Designing a minibinder against a Flavobacteriales ferredoxin-type protein

The target was a 2Fe-2S ferredoxin-type domain-containing protein from Flavobacteriales.

Target sequence: MSDTKTTLTILVDEETHVIEMKPKQSVLEAALKNEIDAPYSCQGGVCSTCIARITEGKATMANNQILTDGEIAEGLILTCQAHPTTPTISIDYDDV

Starting binder sequence: SEEEERLIQEIIQQAQAAVAPVNQQLQQLQQQAQQSSAIQQQIQQLLQRKARLLRRWRRRGRERLRRRFPRARQRRRALRKFRRKLQRIFP

Predicted starting complex, target first:
Amino acid sequence: MSDTKTTLTILVDEETHVIEMKPKQSVLEAALKNEIDAPYSCQGGVCSTCIARITEGKATMANNQILTDGEIAEGLILTCQAHPTTPTISIDYDDV
Amino acid sequence: SEEEERLIQEIIQQAQAAVAPVNQQLQQLQQQAQQSSAIQQQIQQLLQRKARLLRRWRRRGRERLRRRFPRARQRRRALRKFRRKLQRIFP
């Protein structure tokens, strides 16, 4: 489980990017390391700039002071705090 | 283009008018936050409201830009410029 690499698909500005990441990285960290222009501000879970929607897979958030239970149920995540728990995950910055 | 930039600025000005009061209240409360857990709860509620405003204006702006610029290359460029400017007014 801890050695499993995760395939991350990112939709941002109507462009799709596919990268590999480690589950202990956040989704945002993985995106930025791969030079994907993902939105962010604080990276601490207290602002909403990094918000995106999960469209495939699942993730947990280390810290969340912004999203309500209803928004999480819709599939919204803070990508600076989100860590995948499935071997594939897809996120969409365009549909929030 | 000049038309693209004008429409983006129009949308940004509308979003700024909606979020500026929230940003001002947050700034004032954050200066006081060390004094009270009640103030910290007010800050959290305002941060949640700001998140809902950001979602609303990302959606509204995306819809208007897609309608105005149907060609994919121009549309993607406009969407990226809009997203980058929008995030700077939702710090």

Every structure and binding outcome described here was computed rather than measured.

1. The first design put Ala51Leu/Pro91Ala into the binder, and predicted binding was stronger. In helix 2, Ala51 had only grazed the target's Ser48 and Ile66, whereas leucine packed against both and reached the target's Ile51. The terminal residue 91 stayed marginal either way. Filling a largely hydrophobic patch is the likelier explanation, although the swaps were not separated. This design became the reference, the best so far and the basis for further swaps.

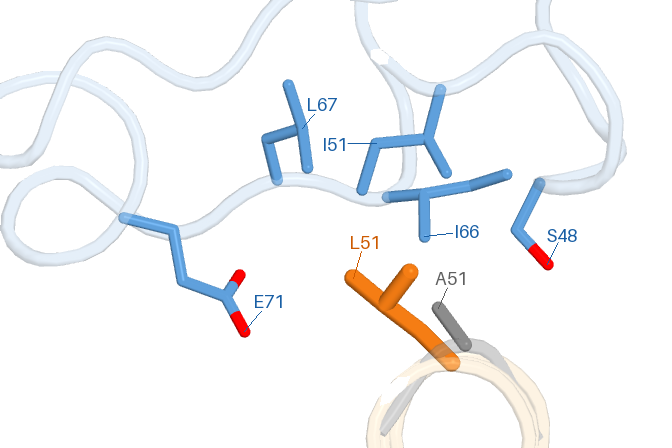
Ala51Leu beside the target's Ser48, Ile51 and Ile66, with the old side chain in gray, the new one in orange and target residues in blue. In every panel, a dashed line is a polar contact in that particular model; a bond that most other predictions lack is treated as absent in the text.

2. Arg75Gly, in helix 3, weakened the modelled interaction. Arginine had lain against the target's Glu14 and formed a salt bridge with it, while glycine made no lasting contact. Losing that charge pair probably mattered, and glycine can also loosen a helix. The reference stayed as it was.

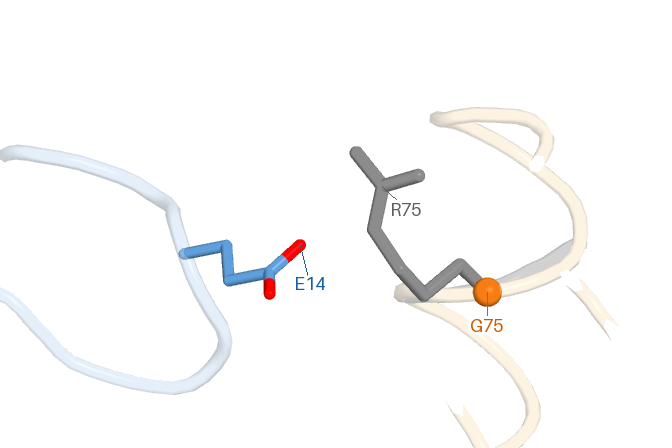
Arg75Gly and the target's Glu14.

3. With Leu54Trp, in helix 2, the design ranked better. Leucine had rested on the target's Ser48; the broad indole ring lay on Pro39 and Thr49 instead, plausibly covering more of that loop surface. Nearby, the binder's Leu51 gained the target's Leu67, and the binder's Arg58 moved its hydrogen bonding from the target backbone at Thr49 and Ile51 to that at Tyr93. Trp54 was carried into the new reference.

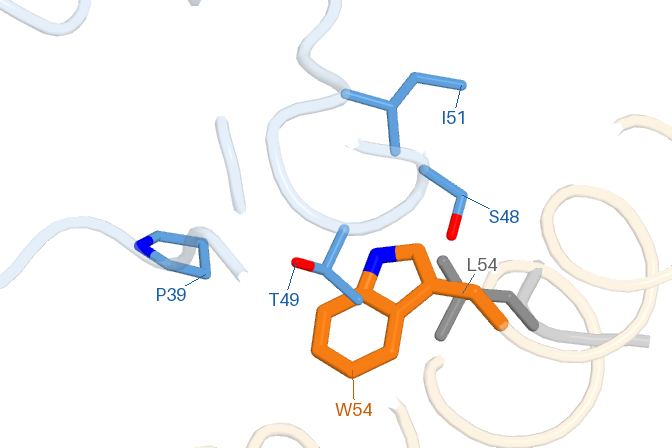
Leu54Trp with the target's Pro39, Ser48, Thr49 and Ile51.

4. Lys50Gln/Phe90Leu was predicted to diminish binding and was dropped. Position 50 only brushed the target's Ser48, before and after. At the end of helix 3, Leu90 packed on the target's Thr49 as phenylalanine had, and added a backbone hydrogen bond to Ser41. These contacts do not explain the decline, which could have come from either swap.

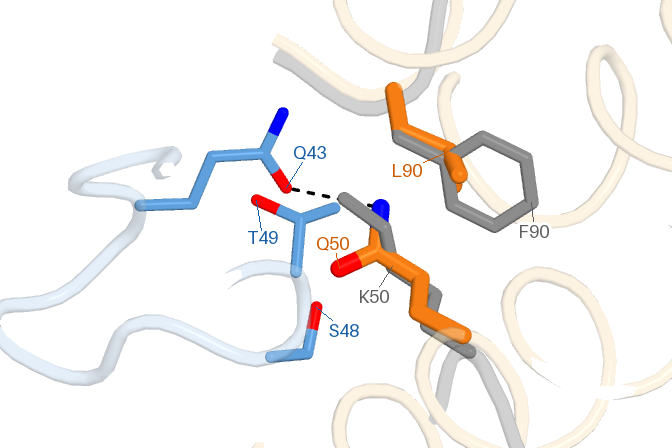
Lys50Gln/Phe90Leu near the target's Gln43, Ser48 and Thr49.

5. Arg80Tyr, in helix 3, left predicted binding about the same. Tyrosine kept arginine's packing on the target's Asp13 and added a hydrogen bond to Asp37. Arg80 had made no salt bridge despite its acidic neighbours, which may be why its charge was dispensable. The reference kept arginine.

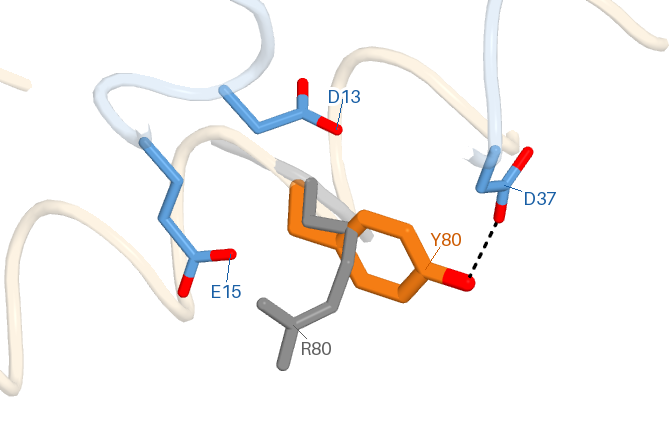
Arg80Tyr with the target's Asp13, Glu15 and Asp37.

6. Arg55Phe made the modelled interaction far weaker. This helix 2 arginine had packed on the target's Ile51, Leu76 and Val96, formed salt bridges with Glu71 and Glu74, and hydrogen-bonded to the Val96 backbone. Phenylalanine preserved the packing but none of the polar contacts. Those were apparently worth much more than any relief from removing a positive charge near the target's Arg53. Arg55 stayed.

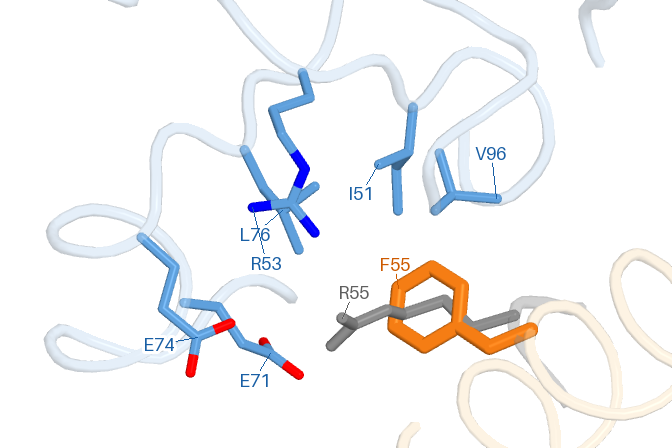
Arg55Phe among the target's Ile51, Arg53, Glu71, Glu74, Leu76 and Val96.

7. The design with Leu51Tyr/Ala91Ser ranked far worse and was set aside. Tyrosine retained leucine's contacts and reached further, hydrogen-bonding to the target's Glu71, while residue 91 still hardly met the target. However, the binder's Gln44 and Leu47 lost their packing on the target's Gln65, Val46 and Ile66. The larger ring may have shifted that stretch of helix 2, though the serine's share was not isolated.

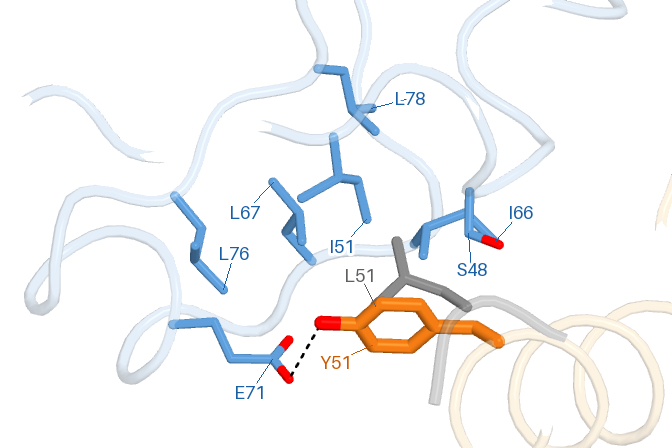
Leu51Tyr among the target's Ser48, Ile51, Ile66, Leu67 and Glu71.

8. Ile11Leu made no appreciable difference to the ranking. Neither side chain had a lasting contact with the target from this helix 1 position, and exchanging similar hydrophobic residues probably disturbed the fold little. The reference was unchanged.

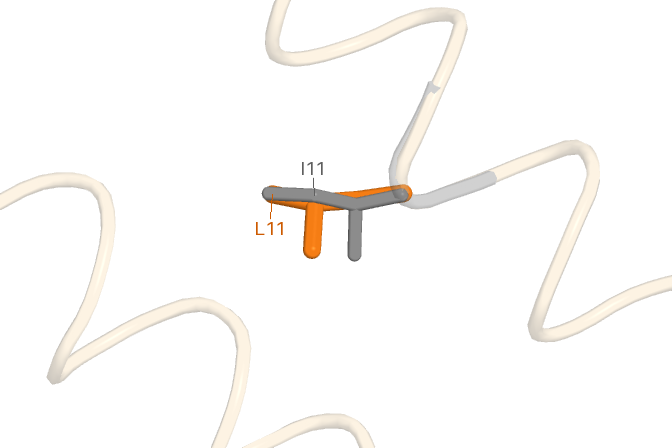
Ile11Leu, with no target residue close enough to be drawn.

9. For Arg62Asp/Phe90Trp, predicted binding was much weaker. Arg62, in helix 2, had packed on the target's Asp94; aspartate scarcely reached it and brought a like charge to an acidic region. Trp90 merely skimmed the target's Ser48 and Thr49, losing phenylalanine's packing on Thr49. Charge repulsion, a poorly fitting ring or both could have been responsible, and neither swap was kept.

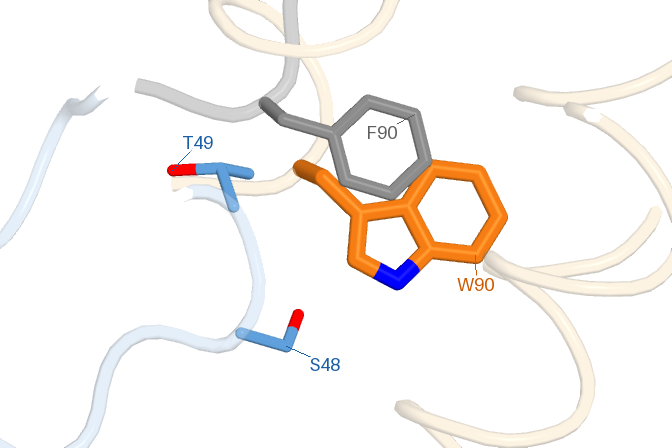
Phe90Trp near the target's Ser48 and Thr49.

10. Ile39Val/Gln48Lys, both in helix 2, was predicted to boost binding greatly. Position 39 had no lasting target contact in either form, and Lys48 packed on the target's Ile66 just as glutamine had. The contacts therefore do not account for the gain. An added positive charge may have suited this acidic target, but no new salt bridge appeared and neither swap was tried alone. Both entered the new reference.

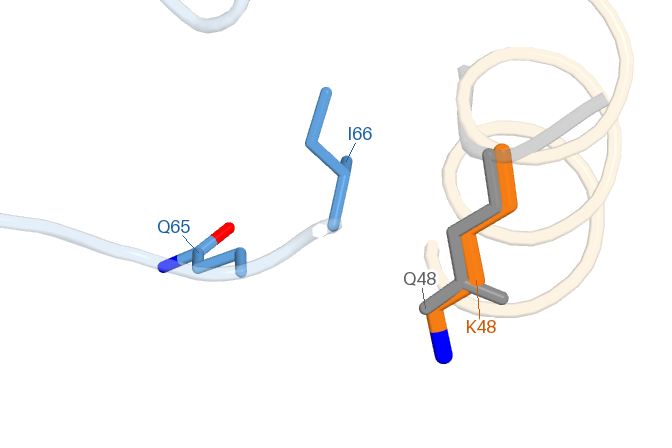
Gln48Lys beside the target's Gln65 and Ile66.

11. Under Arg75His/Leu79Ala, the modelled interaction got weaker. Both helix 3 residues had packed on the target's Glu14. Histidine offered a hydrogen bond in place of the salt bridge, and alanine no longer held any contact. Together with design 2, this suggested that Glu14 favors a long, positive partner at position 75, though the lost leucine may also have counted. The reference stood.

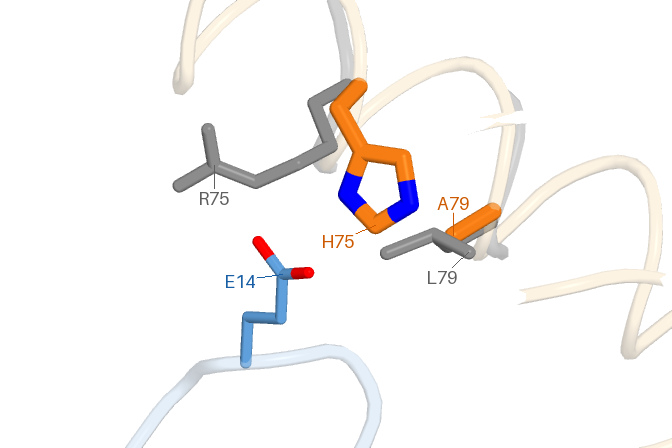
Arg75His/Leu79Ala and the target's Glu14.

12. Trp54Gln/Arg55Leu ranked much worse, so neither swap went forward. Gln54 traded the ring's packing on the target's Thr49 for hydrogen bonds to Ser48 and Thr49 and packing on Ser48. Leu55 still touched the target's Ile51 and Val96, but lost Leu76, the salt bridges to Glu71 and Glu74, and the backbone hydrogen bond. As in design 6, hydrophobic contact seemed a poor substitute for arginine, although removing tryptophan may have added to the cost.

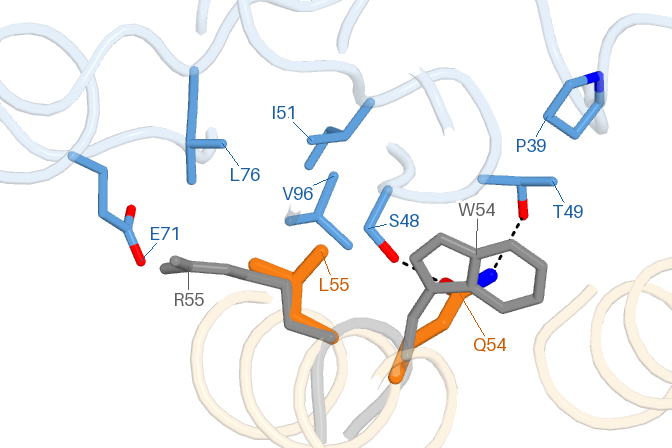
Trp54Gln/Arg55Leu with the target's Ser48, Thr49, Ile51, Glu71, Leu76 and Val96.

13. Gln44Ile/Leu51Tyr was predicted to diminish binding sharply and was discarded. In helix 2, Ile44 replaced a hydrogen bond to the target's Gln65 with packing. Tyr51 again hydrogen-bonded to the target's Glu71, but this time lost Ser48, while the binder's Arg55 lost its contacts with the target's Ile51 and Glu74. Tyrosine had now accompanied a large drop with different partner swaps, suggesting that it crowded this site, though it was never tested alone.

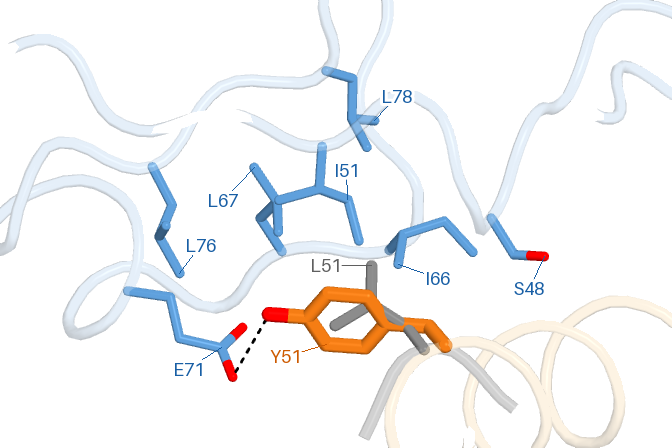
Leu51Tyr surrounded by the target's Ile51, Ile66, Leu67, Glu71 and Leu76.

14. After Arg83Lys, in helix 3, the modelled interaction was essentially unchanged. Lysine reproduced arginine's salt bridges with the target's Asp13 and Asp37, its hydrogen bond to the Asp37 backbone and its packing on Pro39. Either long, positive side chain seemed able to span these acidic loops. The reference retained Arg83.

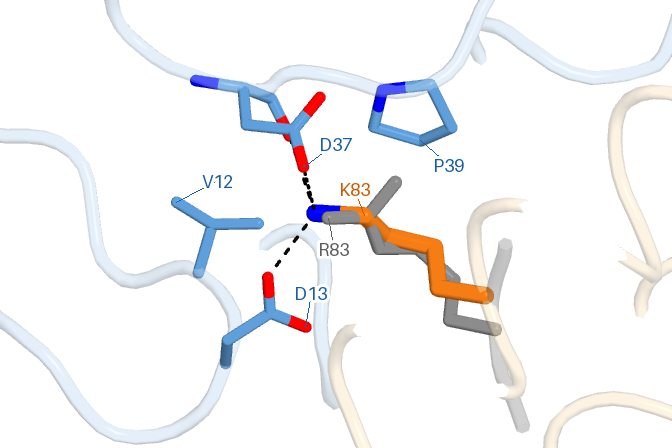
Arg83Lys with the target's Val12, Asp13, Asp37 and Pro39.

15. Gln44Tyr/Arg58Trp gave weaker predicted binding and was not adopted. Tyr44 packed on the target's Gln65 but gave up the hydrogen bond. Further along helix 2, Arg58 had formed a salt bridge with the target's Asp94, hydrogen-bonded to the Tyr93 backbone and packed on Val96. Tryptophan engaged only Asp94, through packing and a backbone hydrogen bond. Either ring might have been a poorer fit than the flexible polar residue it replaced.

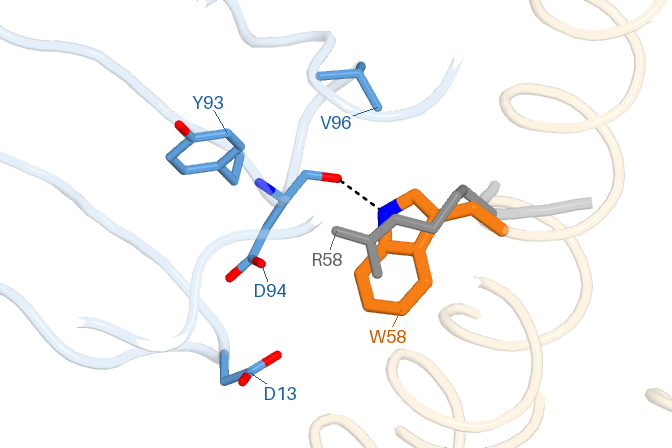
Arg58Trp near the target's Tyr93, Asp94 and Val96.

16. With Arg58Gln alone, the design ranked about level with the reference, which was kept. Glutamine still packed on the target's Val96 but lost the polar contacts with Tyr93 and Asp94. Meanwhile, the binder's Arg62 gained a salt bridge and a backbone hydrogen bond with Asp94, perhaps compensating. A charge at position 58 thus appeared unnecessary, at least with this neighbour present.

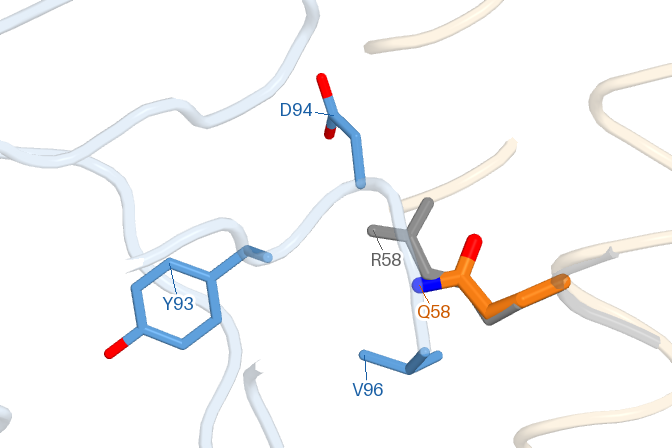
Arg58Gln beside the target's Tyr93, Asp94 and Val96.

17. Arg83Gln left predicted binding far weaker. Glutamine preserved the hydrogen bond to the target's Asp37 backbone and the packing on Pro39, but could not form the salt bridges to Asp13 and Asp37. The binder's Arg62 picked up Asp13, evidently without making up the loss. Since lysine had been tolerated, positive charge was most likely what position 83 needed. Arginine remained.

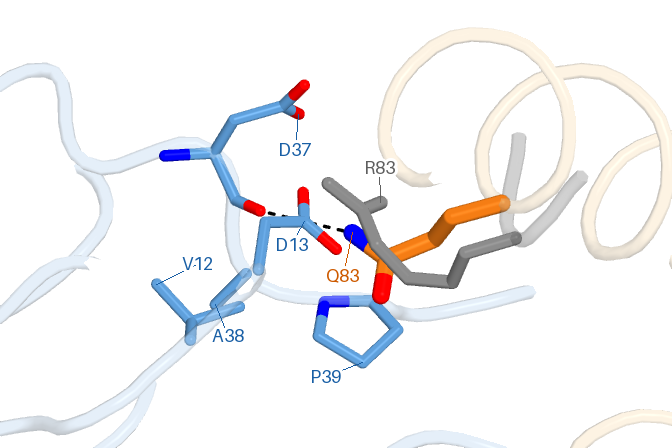
Arg83Gln with the target's Asp13, Asp37 and Pro39.

18. The Glu5Gln/Arg58Met design ranked worse and was not retained. Position 5, in helix 1, had no lasting target contact. Met58, like glutamine in design 16, kept only the packing on the target's Val96, but here the binder's Arg62 gained a salt bridge with the target's Glu14 rather than Asp94. That missing compensation might explain the difference, although an indirect effect of Glu5Gln could not be excluded.

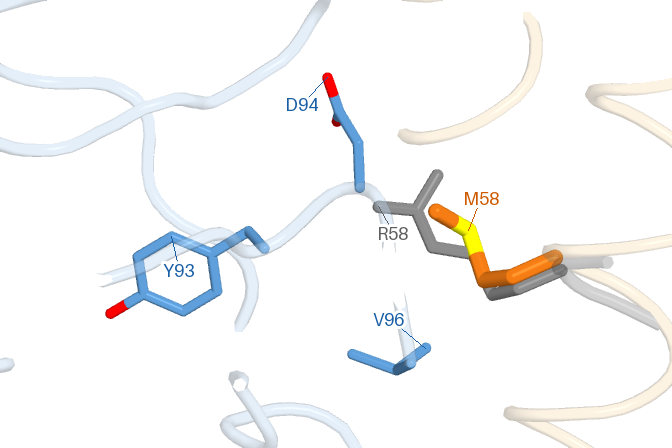
Arg58Met next to the target's Tyr93, Asp94 and Val96.

19. Arg80Lys had no clear effect on predicted binding. Lysine packed on the target's Asp13 just as arginine had. With tyrosine also tolerated, this position seemed undemanding about side-chain chemistry. The reference again stayed in place.

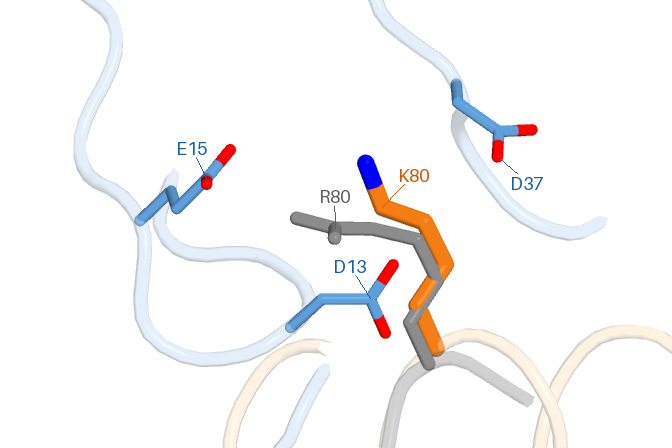
Arg80Lys near the target's Asp13, Glu15 and Asp37.

The best design overall was design 10, which carried Ile39Val/Gln48Lys/Ala51Leu/Leu54Trp/Pro91Ala. It ranked far better than the starting binder, and its interface was predicted with confidence.

Final binder sequence: SEEEERLIQEIIQQAQAAVAPVNQQLQQLQQQAQQSSAVQQQIQQLLKRKLRLWRRWRRRGRERLRRRFPRARQRRRALRKFRRKLQRIFA

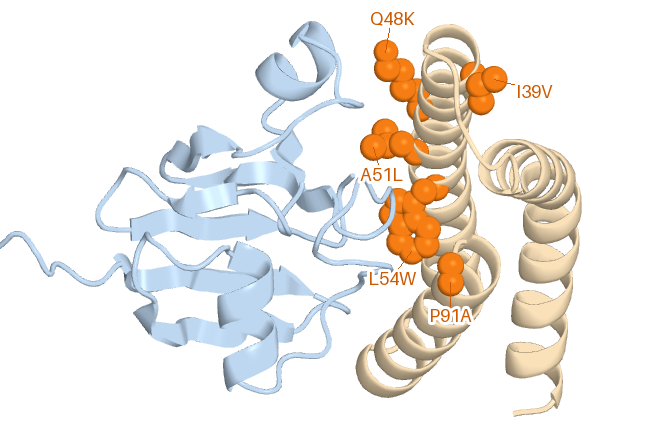
The whole final complex, with the target in pale blue, the binder in pale orange and the side chains that differ from the start as orange spheres.

For this target, the predictions favored positive side chains on helices 2 and 3, placed against particular acidic residues. The clearest cases were the binder's Arg55, which paired with the target's Glu71 and Glu74 while packing on hydrophobic neighbours, and arginine or lysine at binder position 83, between the target's Asp13 and Asp37. The binder's Arg75, facing the target's Glu14, made a smaller apparent contribution. Alongside these charges, the models favored leucine at binder position 51, against the target's Ile51, Ile66 and Leu67, and tryptophan at binder position 54, over the target's Thr49. The binder's Val39 and Lys48 were favored as a pair, for reasons that remained unclear. Binder position 80 allowed more freedom, and position 58 accepted glutamine.

The predictions argued against uncharged replacements at binder positions 55, 75 and 83. Less certainly, because the swaps came in pairs, they disfavored tyrosine at 51, aspartate at 62, tryptophan or methionine at 58, and the replacements tried for Gln44 and Phe90. Above all, they favored keeping the key salt bridges and a snug hydrophobic fit beside them, since an extra hydrogen bond or preserved packing did not make up for losing those.